Designing a minibinder against an Escherichia coli RHS repeat protein

An isoleucine on a loop, with nonpolar binder side chains gathered around it, is the landmark of this site. The target is an RHS repeat domain-containing protein from Escherichia coli, possibly a single domain of it, and the binder is a helical miniprotein of 94 residues.

Target sequence: GRRTEYGLKRRTEYGLNVVSGDITDITTPDGRETKFYYNDGNQLTAVVSPDGLESRREYDEPGRLVSETSRSGETVRYRYDDAHSELPATTTDATGSTRQMTWSRYGQLLAFTDCSGYQTRYEYD

Starting binder: MRSPPPDLEEFLDLFLGSFDDDSDDILEIAVEIFQWLKKQFNKGNGPGSGPSLSYAFPAFLKRNPPWLDDDDQDILEEFEERFEEVLEELEEEQ

This is the structural model for those sequences.
Amino acid sequence: GRRTEYGLKRRTEYGLNVVSGDITDITTPDGRETKFYYNDGNQLTAVVSPDGLESRREYDEPGRLVSETSRSGETVRYRYDDAHSELPATTTDATGSTRQMTWSRYGQLLAFTDCSGYQTRYEYD
Amino acid sequence: MRSPPPDLEEFLDLFLGSFDDDSDDILEIAVEIFQWLKKQFNKGNGPGSGPSLSYAFPAFLKRNPPWLDDDDQDILEEFEERFEEVLEELEEEQ
């Protein structure tokens, strides 16, 4: 017995929904499987870890991410300044601390305000 | 779109094969990048015809603001570079 050159490679495998083309599961070389679930708009709503714990995501009607709940049960929430923005203006973590972001019309982060009110500004060419 | 195009499957093989870490967070990021790619192909856009990943990534990373762990940010930057490389190869081979 010898290891082939392919025996040194680890191959992660994945499953696809044949209609949507969405990834439904990923199996690492050690056999651990992570499962992915989607809503009717084909947006990811749940990820189930090999140990059975689940993370979840919620979306508003336009399809923007409004919350994520981690496998430990911690929820981060996102708020948007106007009905047409797809970039969050505010995030609120599980401790209730908020952060604020300002974006250019091209989607570049212009300013970030931490939970203490300290603001960092970004410059782009 | 039904099954992903063959070039997109090659991307998945390369992208997933570059991970030494099987963290669920990393797999979620890879799946979200893949979802974004499928939307570009379903719109009839070729690789690189939409906004670059560097502009789409801030919207994708809205859950990963600048205060996140430096290791996560380095991994995402590597993903972006690798993503652009694979797209360039796929576009040239078509």
């Amino acid at each position: 017995g010898r290891r082939t050159e392919y025996g040194l490679k680890r191959r992660t495998e994945y499953g696809l929904n044949v209609v949507s083309g969405d990834i439904t599961d990923i199996t690492t070389p050690d056999g651990r499987e992570t499962k992915f679930y989607y809503n009717d708009g084909n947006q990811l709503t749940a990820v189930v870890s090999p140990d059975g714990l689940e993370s979840r995501r919620e979306y508003d009607e336009p399809g923007r991410l409004v919350s994520e709940t981690s496998r430990s049960g911690e929820t981060v929430r996102y708020r948007y300044d106007d009905a047409h923005s797809e970039l969050p203006a505010t995030t609120t973590d599980a401790t209730g601390s908020t952060r604020q972001m300002t974006w250019s019309r091209y989607g570049q982060l212009l300013a970030f305000t931490d939970c203490s009110g300290y603001q960092t500004r970004y410059e782009y060419d | 779109m039904r099954s992903p195009p063959p070039d997109l499957e090659e991307f998945l093989d390369l992208f997933l094969g570059s991970f030494d870490d099987d963290s669920d967070d990393i797999l979620e990021i890879a799946v979200e990048i893949f979802q974004w790619l499928k939307k570009q192909f379903n719109k009839g856009n070729g690789p690189g015809s939409g906004p670059s990943l560097s502009y789409a990534f801030p919207a994708f990373l809205k859950r990963n603001p600048p205060w996140l762990d430096d290791d996560d940010q380095d991994i995402l930057e590597e993903f972006e570079e690798r993503f652009e490389e694979v797209l360039e190869e796929l576009e040239e081979e078509q």

That isoleucine is the target's I23. At the start, the binder's first helix rests on I23 and Y14, while its second runs across the strands, offering nonpolar residues to I23, I26 and F36 and acidic ones to R57 and R71. All structures and outcomes here are computed, and none is measured. Each round applies replacements to the running best, initially the starting binder.

1. Q35E, in the binder's second helix, leaves predicted affinity about the same. The glutamine hydrogen-bonds to the target's D22 and lies against its Y38. Glutamate keeps the Y38 contact but trades the hydrogen bond for a like-charge approach. A new contact between binder W67 and target M101 may offset that. The running best stands.

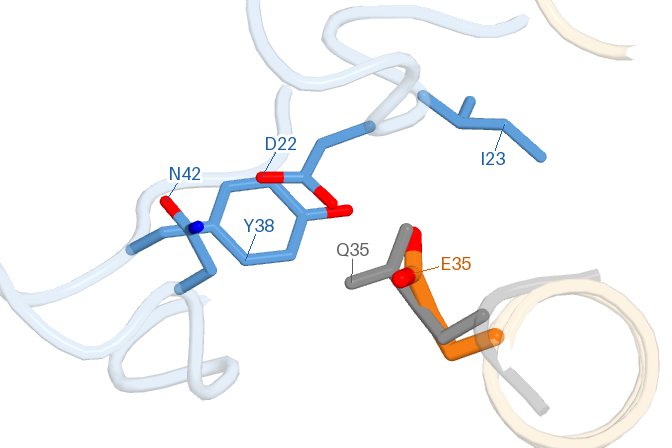
Q35E near the target's D22, I23, Y38 and N42, with the old side chain gray, the new one orange and target residues blue. Here and below, any dashes link polar atoms that lie close in one sampled model; some don't hold up in repeat predictions, and the text doesn't count them.

2. Y55I, in the third helix, comes out level in the prediction. Tyrosine only grazes the target's Q108, whereas isoleucine sits against it. The pose shifts, adding a salt bridge to the target's E86 and losing one to its R71, among other exchanges that seem to cancel. It is not kept.

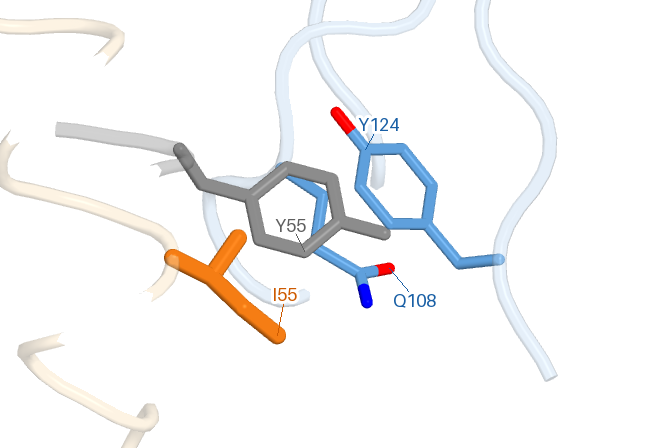
Y55I near the target's Q108 and Y124, with the old binder laid onto the new pose.

3. Y55W and R63Y, both in the third helix, perform about as well as the running best in silico. The original residues merely brush the target, Y55 at Q108 and R63 at L65 and Y78. The pose moves and neither new ring finds a lasting partner, so little appears to be gained or lost. Neither is carried forward.

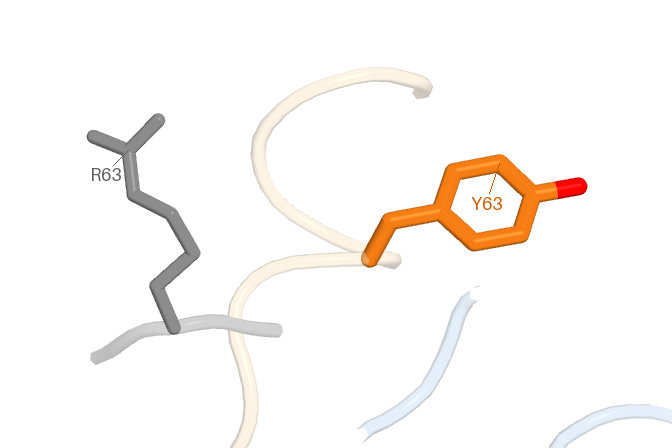
R63Y, with the old binder laid onto the new pose and no target residue close enough to draw.

4. Q35E with R63M is far less likely to bind, by the model. The variant has no reliable placement on the target. Q35E alone was tolerated, as was tyrosine at binder position 63, so the cause may be methionine or the combination. The faint original contacts of R63 do not explain so large a fall, and both replacements are dropped.

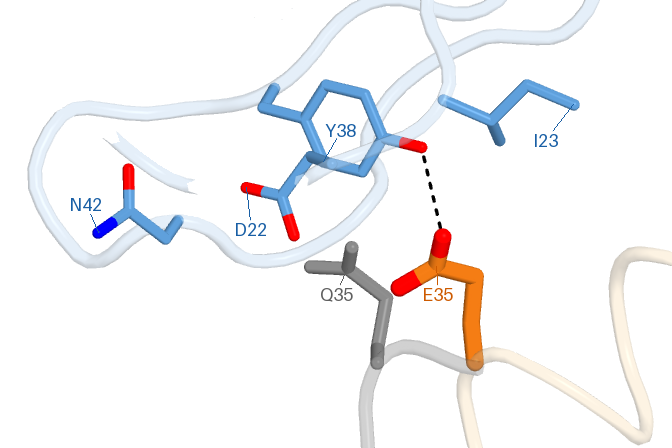
Q35E with the target's D22, I23, Y38 and N42.

5. L27Y and K38R, in the second helix, underperform in silico. Originally L27 rests on the target's I26, and K38 pairs with its D22 while hydrogen-bonding to the backbone of S20 and G21. The variant cannot be docked with confidence. Tyrosine may be too bulky, or arginine's broad tip may not suit the loop, but the two are not tested separately. Both are discarded.

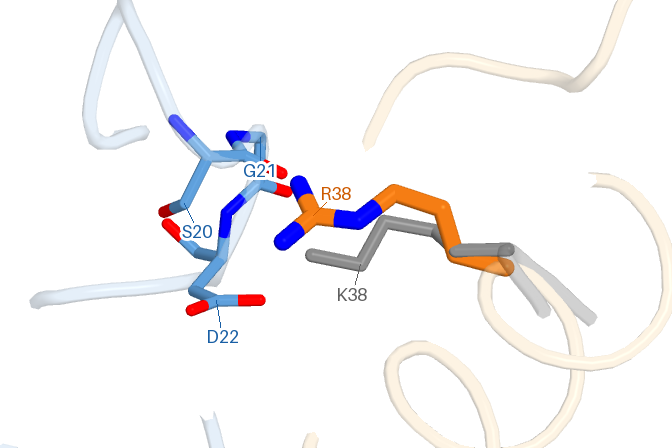
K38R near the target's S20, G21 and D22, with the variant laid onto the earlier design's pose.

6. With L12I, in the first helix, predicted affinity hardly moves. Leucine spans the target's Y14 and I23, while isoleucine, branched closer to the backbone, reaches only Y14. Binder K38 also loses its hold on target G21. These contacts seem dispensable, but nothing is gained and leucine stays.

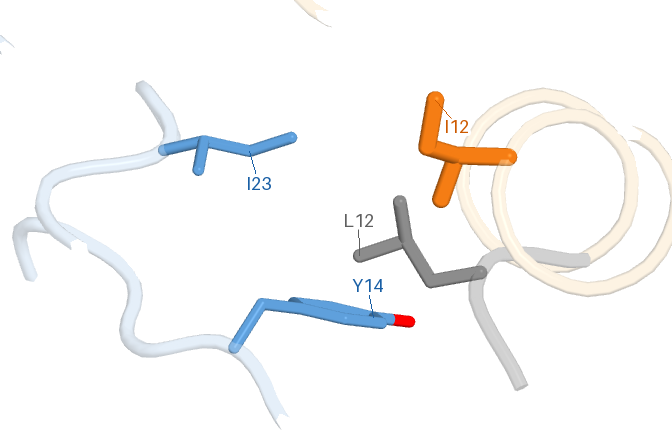
L12I beside the target's Y14 and I23.

7. F34W, in the second helix, is on a par with the running best by the score. Both rings lie against the target's I23, although the pose adjusts with tryptophan. There appears to be room for a larger aromatic but no reward for it, and phenylalanine remains.

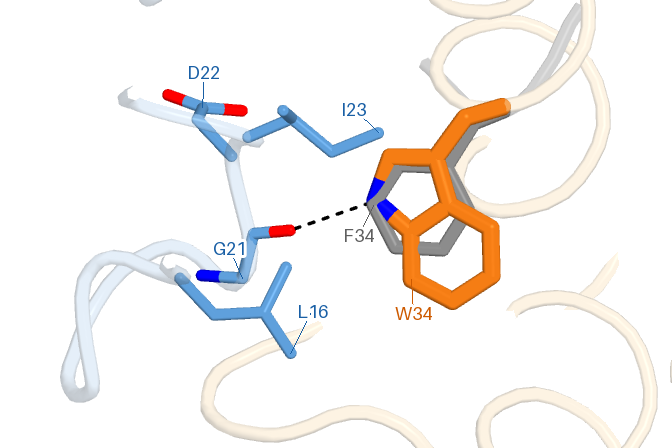
F34W with the target's L16, G21, D22 and I23.

8. R2S, in the binder's N-terminal loop, makes no real difference to the prediction. Arginine skims the target from V18 to G21. Serine settles against V18 and V19, with hydrogen bonds to the backbone of V18 and G21. Ordering a loose terminus may cost as much as these contacts return. The running best is unchanged.

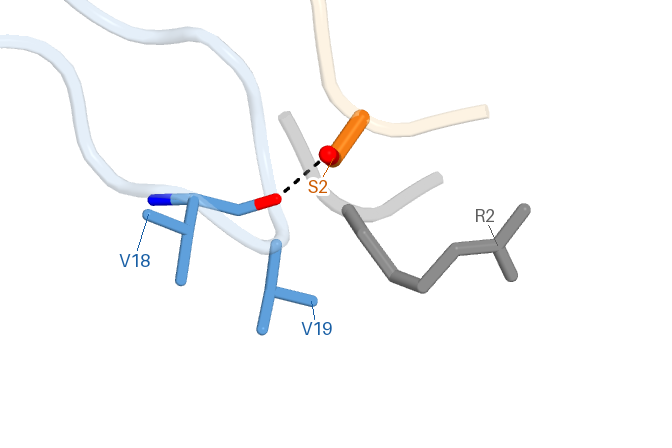
R2S next to the target's V18 and V19.

9. V31I and A59V come out behind in the prediction. In the running best, V31 of the second helix nestles against the target's I23 and F36, while A59 of the third has no persistent target contact. The variant yields no trustworthy pose. Added bulk could crowd the interface at 31 or disturb the binder's own fold at 59, and this round cannot say which. Neither is retained.

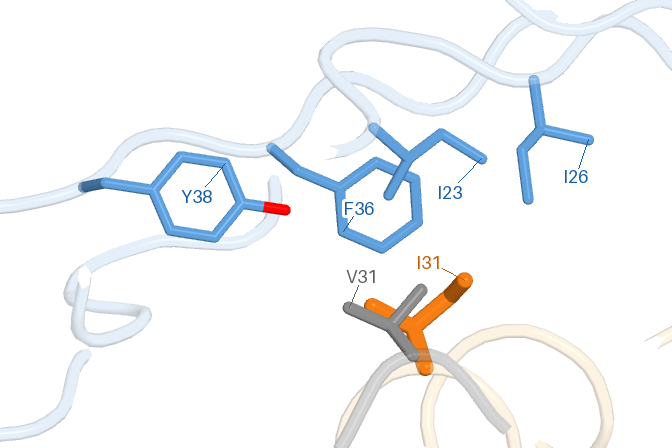
V31I among the target's I23, I26, F36 and Y38.

10. Y55R is about as likely to bind as the running best, by the model. Arginine extends to the target's Y124 and firms up tyrosine's slight contact with Q108, but the pose shifts and binder K38 loses its hydrogen bond to target G21. With aliphatic, aromatic and basic residues all tolerated, position 55 looks peripheral. Tyrosine stays.

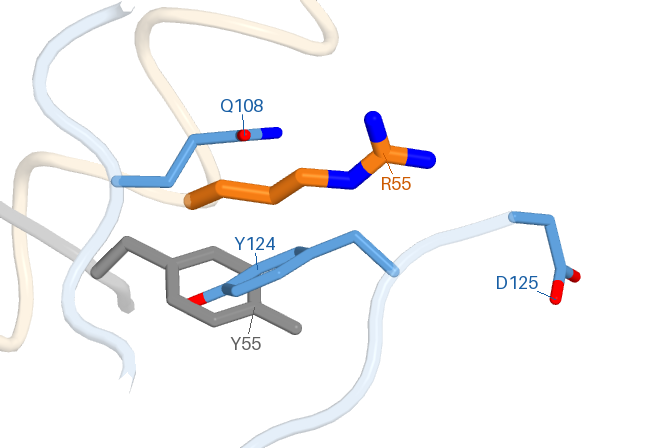
Y55R near the target's Q108, Y124 and D125, with the old binder laid onto the new pose.

11. D25E, in the second helix, ties in silico. Aspartate forms a salt bridge with the target's R71, which the longer glutamate scarcely touches. This suggests that the ion pair contributes little, as is common where water competes for the charges. The replacement is set aside.

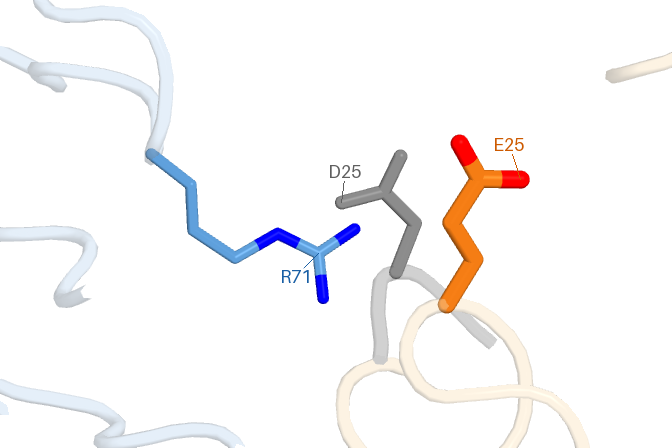
D25E and the target's R71.

12. D13F with D22L is superior by the score. In the first helix, an aspartate that hardly meets the target's Y14 becomes a ring lying against Y14 and R3. In the following loop, leucine keeps the contact with target T28 and removes a negative charge near target D30. Binder K43 also gains a salt bridge to target E86, while binder D24 loses its hydrogen bond to target S49. Better packing and less repulsion are both plausible causes, and the pair becomes the running best.

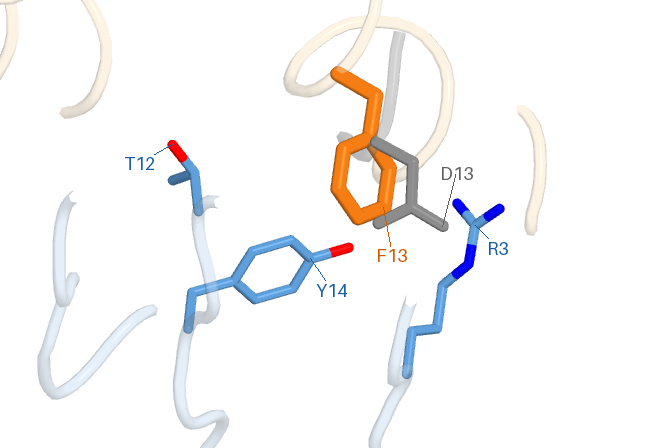
D13F with the target's R3, T12 and Y14.

13. P4T and F13Q together leave predicted affinity roughly where it is. In the N-terminal loop, threonine hydrogen-bonds to the backbone of target G21, where proline simply rested. Glutamine swaps the ring's packing on target R3 and Y14 for a hydrogen bond to Y14. An aromatic at 13 therefore may not be essential, though threonine could be compensating. Neither is adopted.

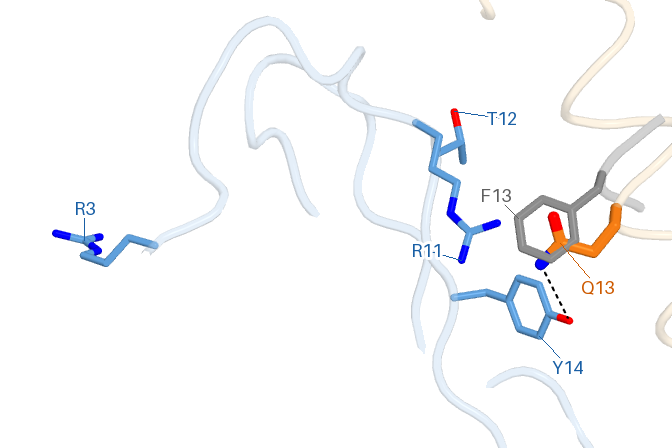
F13Q with the target's R3, R11, T12 and Y14.

14. D24V, early in the second helix, finishes even in the prediction. The aspartate, now paired with the target's R32, gives way to a valine against S49 and R71. The pose shifts: binder F34 reaches target L16, and binder E28 lets go of target S55 and R71. Packing seems to substitute for the polar contacts without bettering them, so D24 stays.

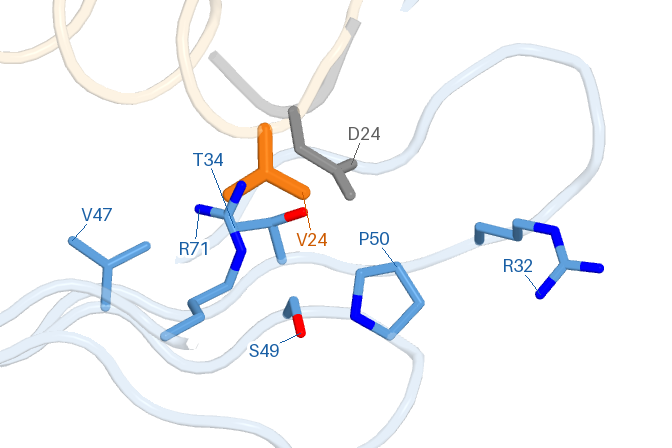
D24V among the target's R32, T34, V47, S49, P50 and R71.

15. E32L, in the second helix, outperforms the running best in silico. Glutamate bridges to the target's R57 but also sits near its acidic E68. Leucine sheds both interactions and leans on target L44 and R57. As the pose shifts, binder E9 and F13 gain contacts with target Y14 and T12, respectively, while the salt bridges to target R32 and R71 go. Nonpolar packing without the repulsion probably outweighs the lost ion pairs. E32L is carried forward.

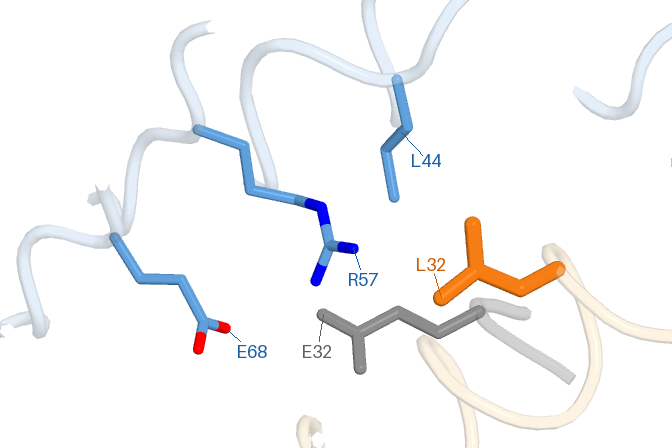
E32L with the target's L44, R57 and E68.

16. With W67L, in the loop after the third helix, predicted affinity is higher. Tryptophan only just reaches the target's E68, whereas leucine fits against E68 and S70. Nearby, binder P65 gains a backbone hydrogen bond to target R57 and settles on target L65 and Y78, although binder R63 leaves target P88. The smaller side chain plausibly lets the loop lie closer. W67L is kept.

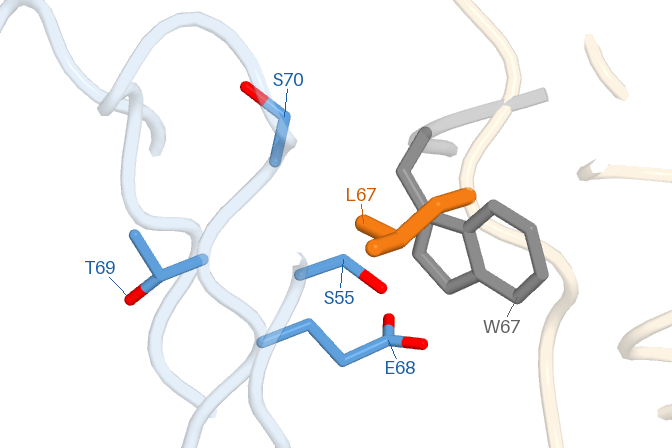
W67L near the target's S55, E68, T69 and S70, with the old binder laid onto the new pose.

The best design overall carries D13F, D22L, E32L and W67L. It comes out far ahead of the start in the prediction, with a confidently modelled interface.

Final binder: MRSPPPDLEEFLFLFLGSFDDLSDDILEIAVLIFQWLKKQFNKGNGPGSGPSLSYAFPAFLKRNPPLLDDDDQDILEEFEERFEEVLEELEEEQ

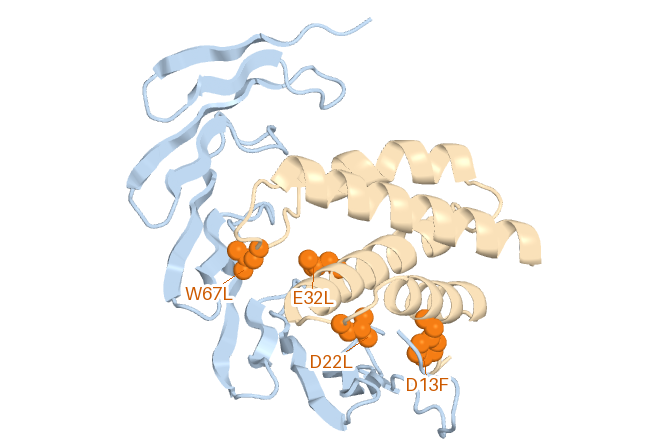
The whole final complex, with the target pale blue, the binder pale orange and side chains that differ from the start as orange spheres.

For this target, the predictions favor a nonpolar core with polar anchors at its edge. Binder L12 and F13 cover target Y14, while L27, V31 and F34 cover target I26, I23 and F36. Binder K38 and Q35 donate hydrogen bonds around the target's D22 loop, and binder E28 pairs with target R57. Leucine suits position 32, against target L44, and position 67, where it helps seat the loop containing P65. Leucine at 22, against target T28, is supported only together with D13F.

The predictions argue against an acid at binder position 32, near target E68, and possibly at 22, near target D30, although one is tolerated at 35. Enlarging residues 27 or 31, or replacing K38, calls for caution, with the caveat that each was tried only in a pair. The same caveat applies to A59V and R63M. Extra contacts at positions 2 and 55 bring no predicted benefit, and the salt bridges to target R71 appear expendable.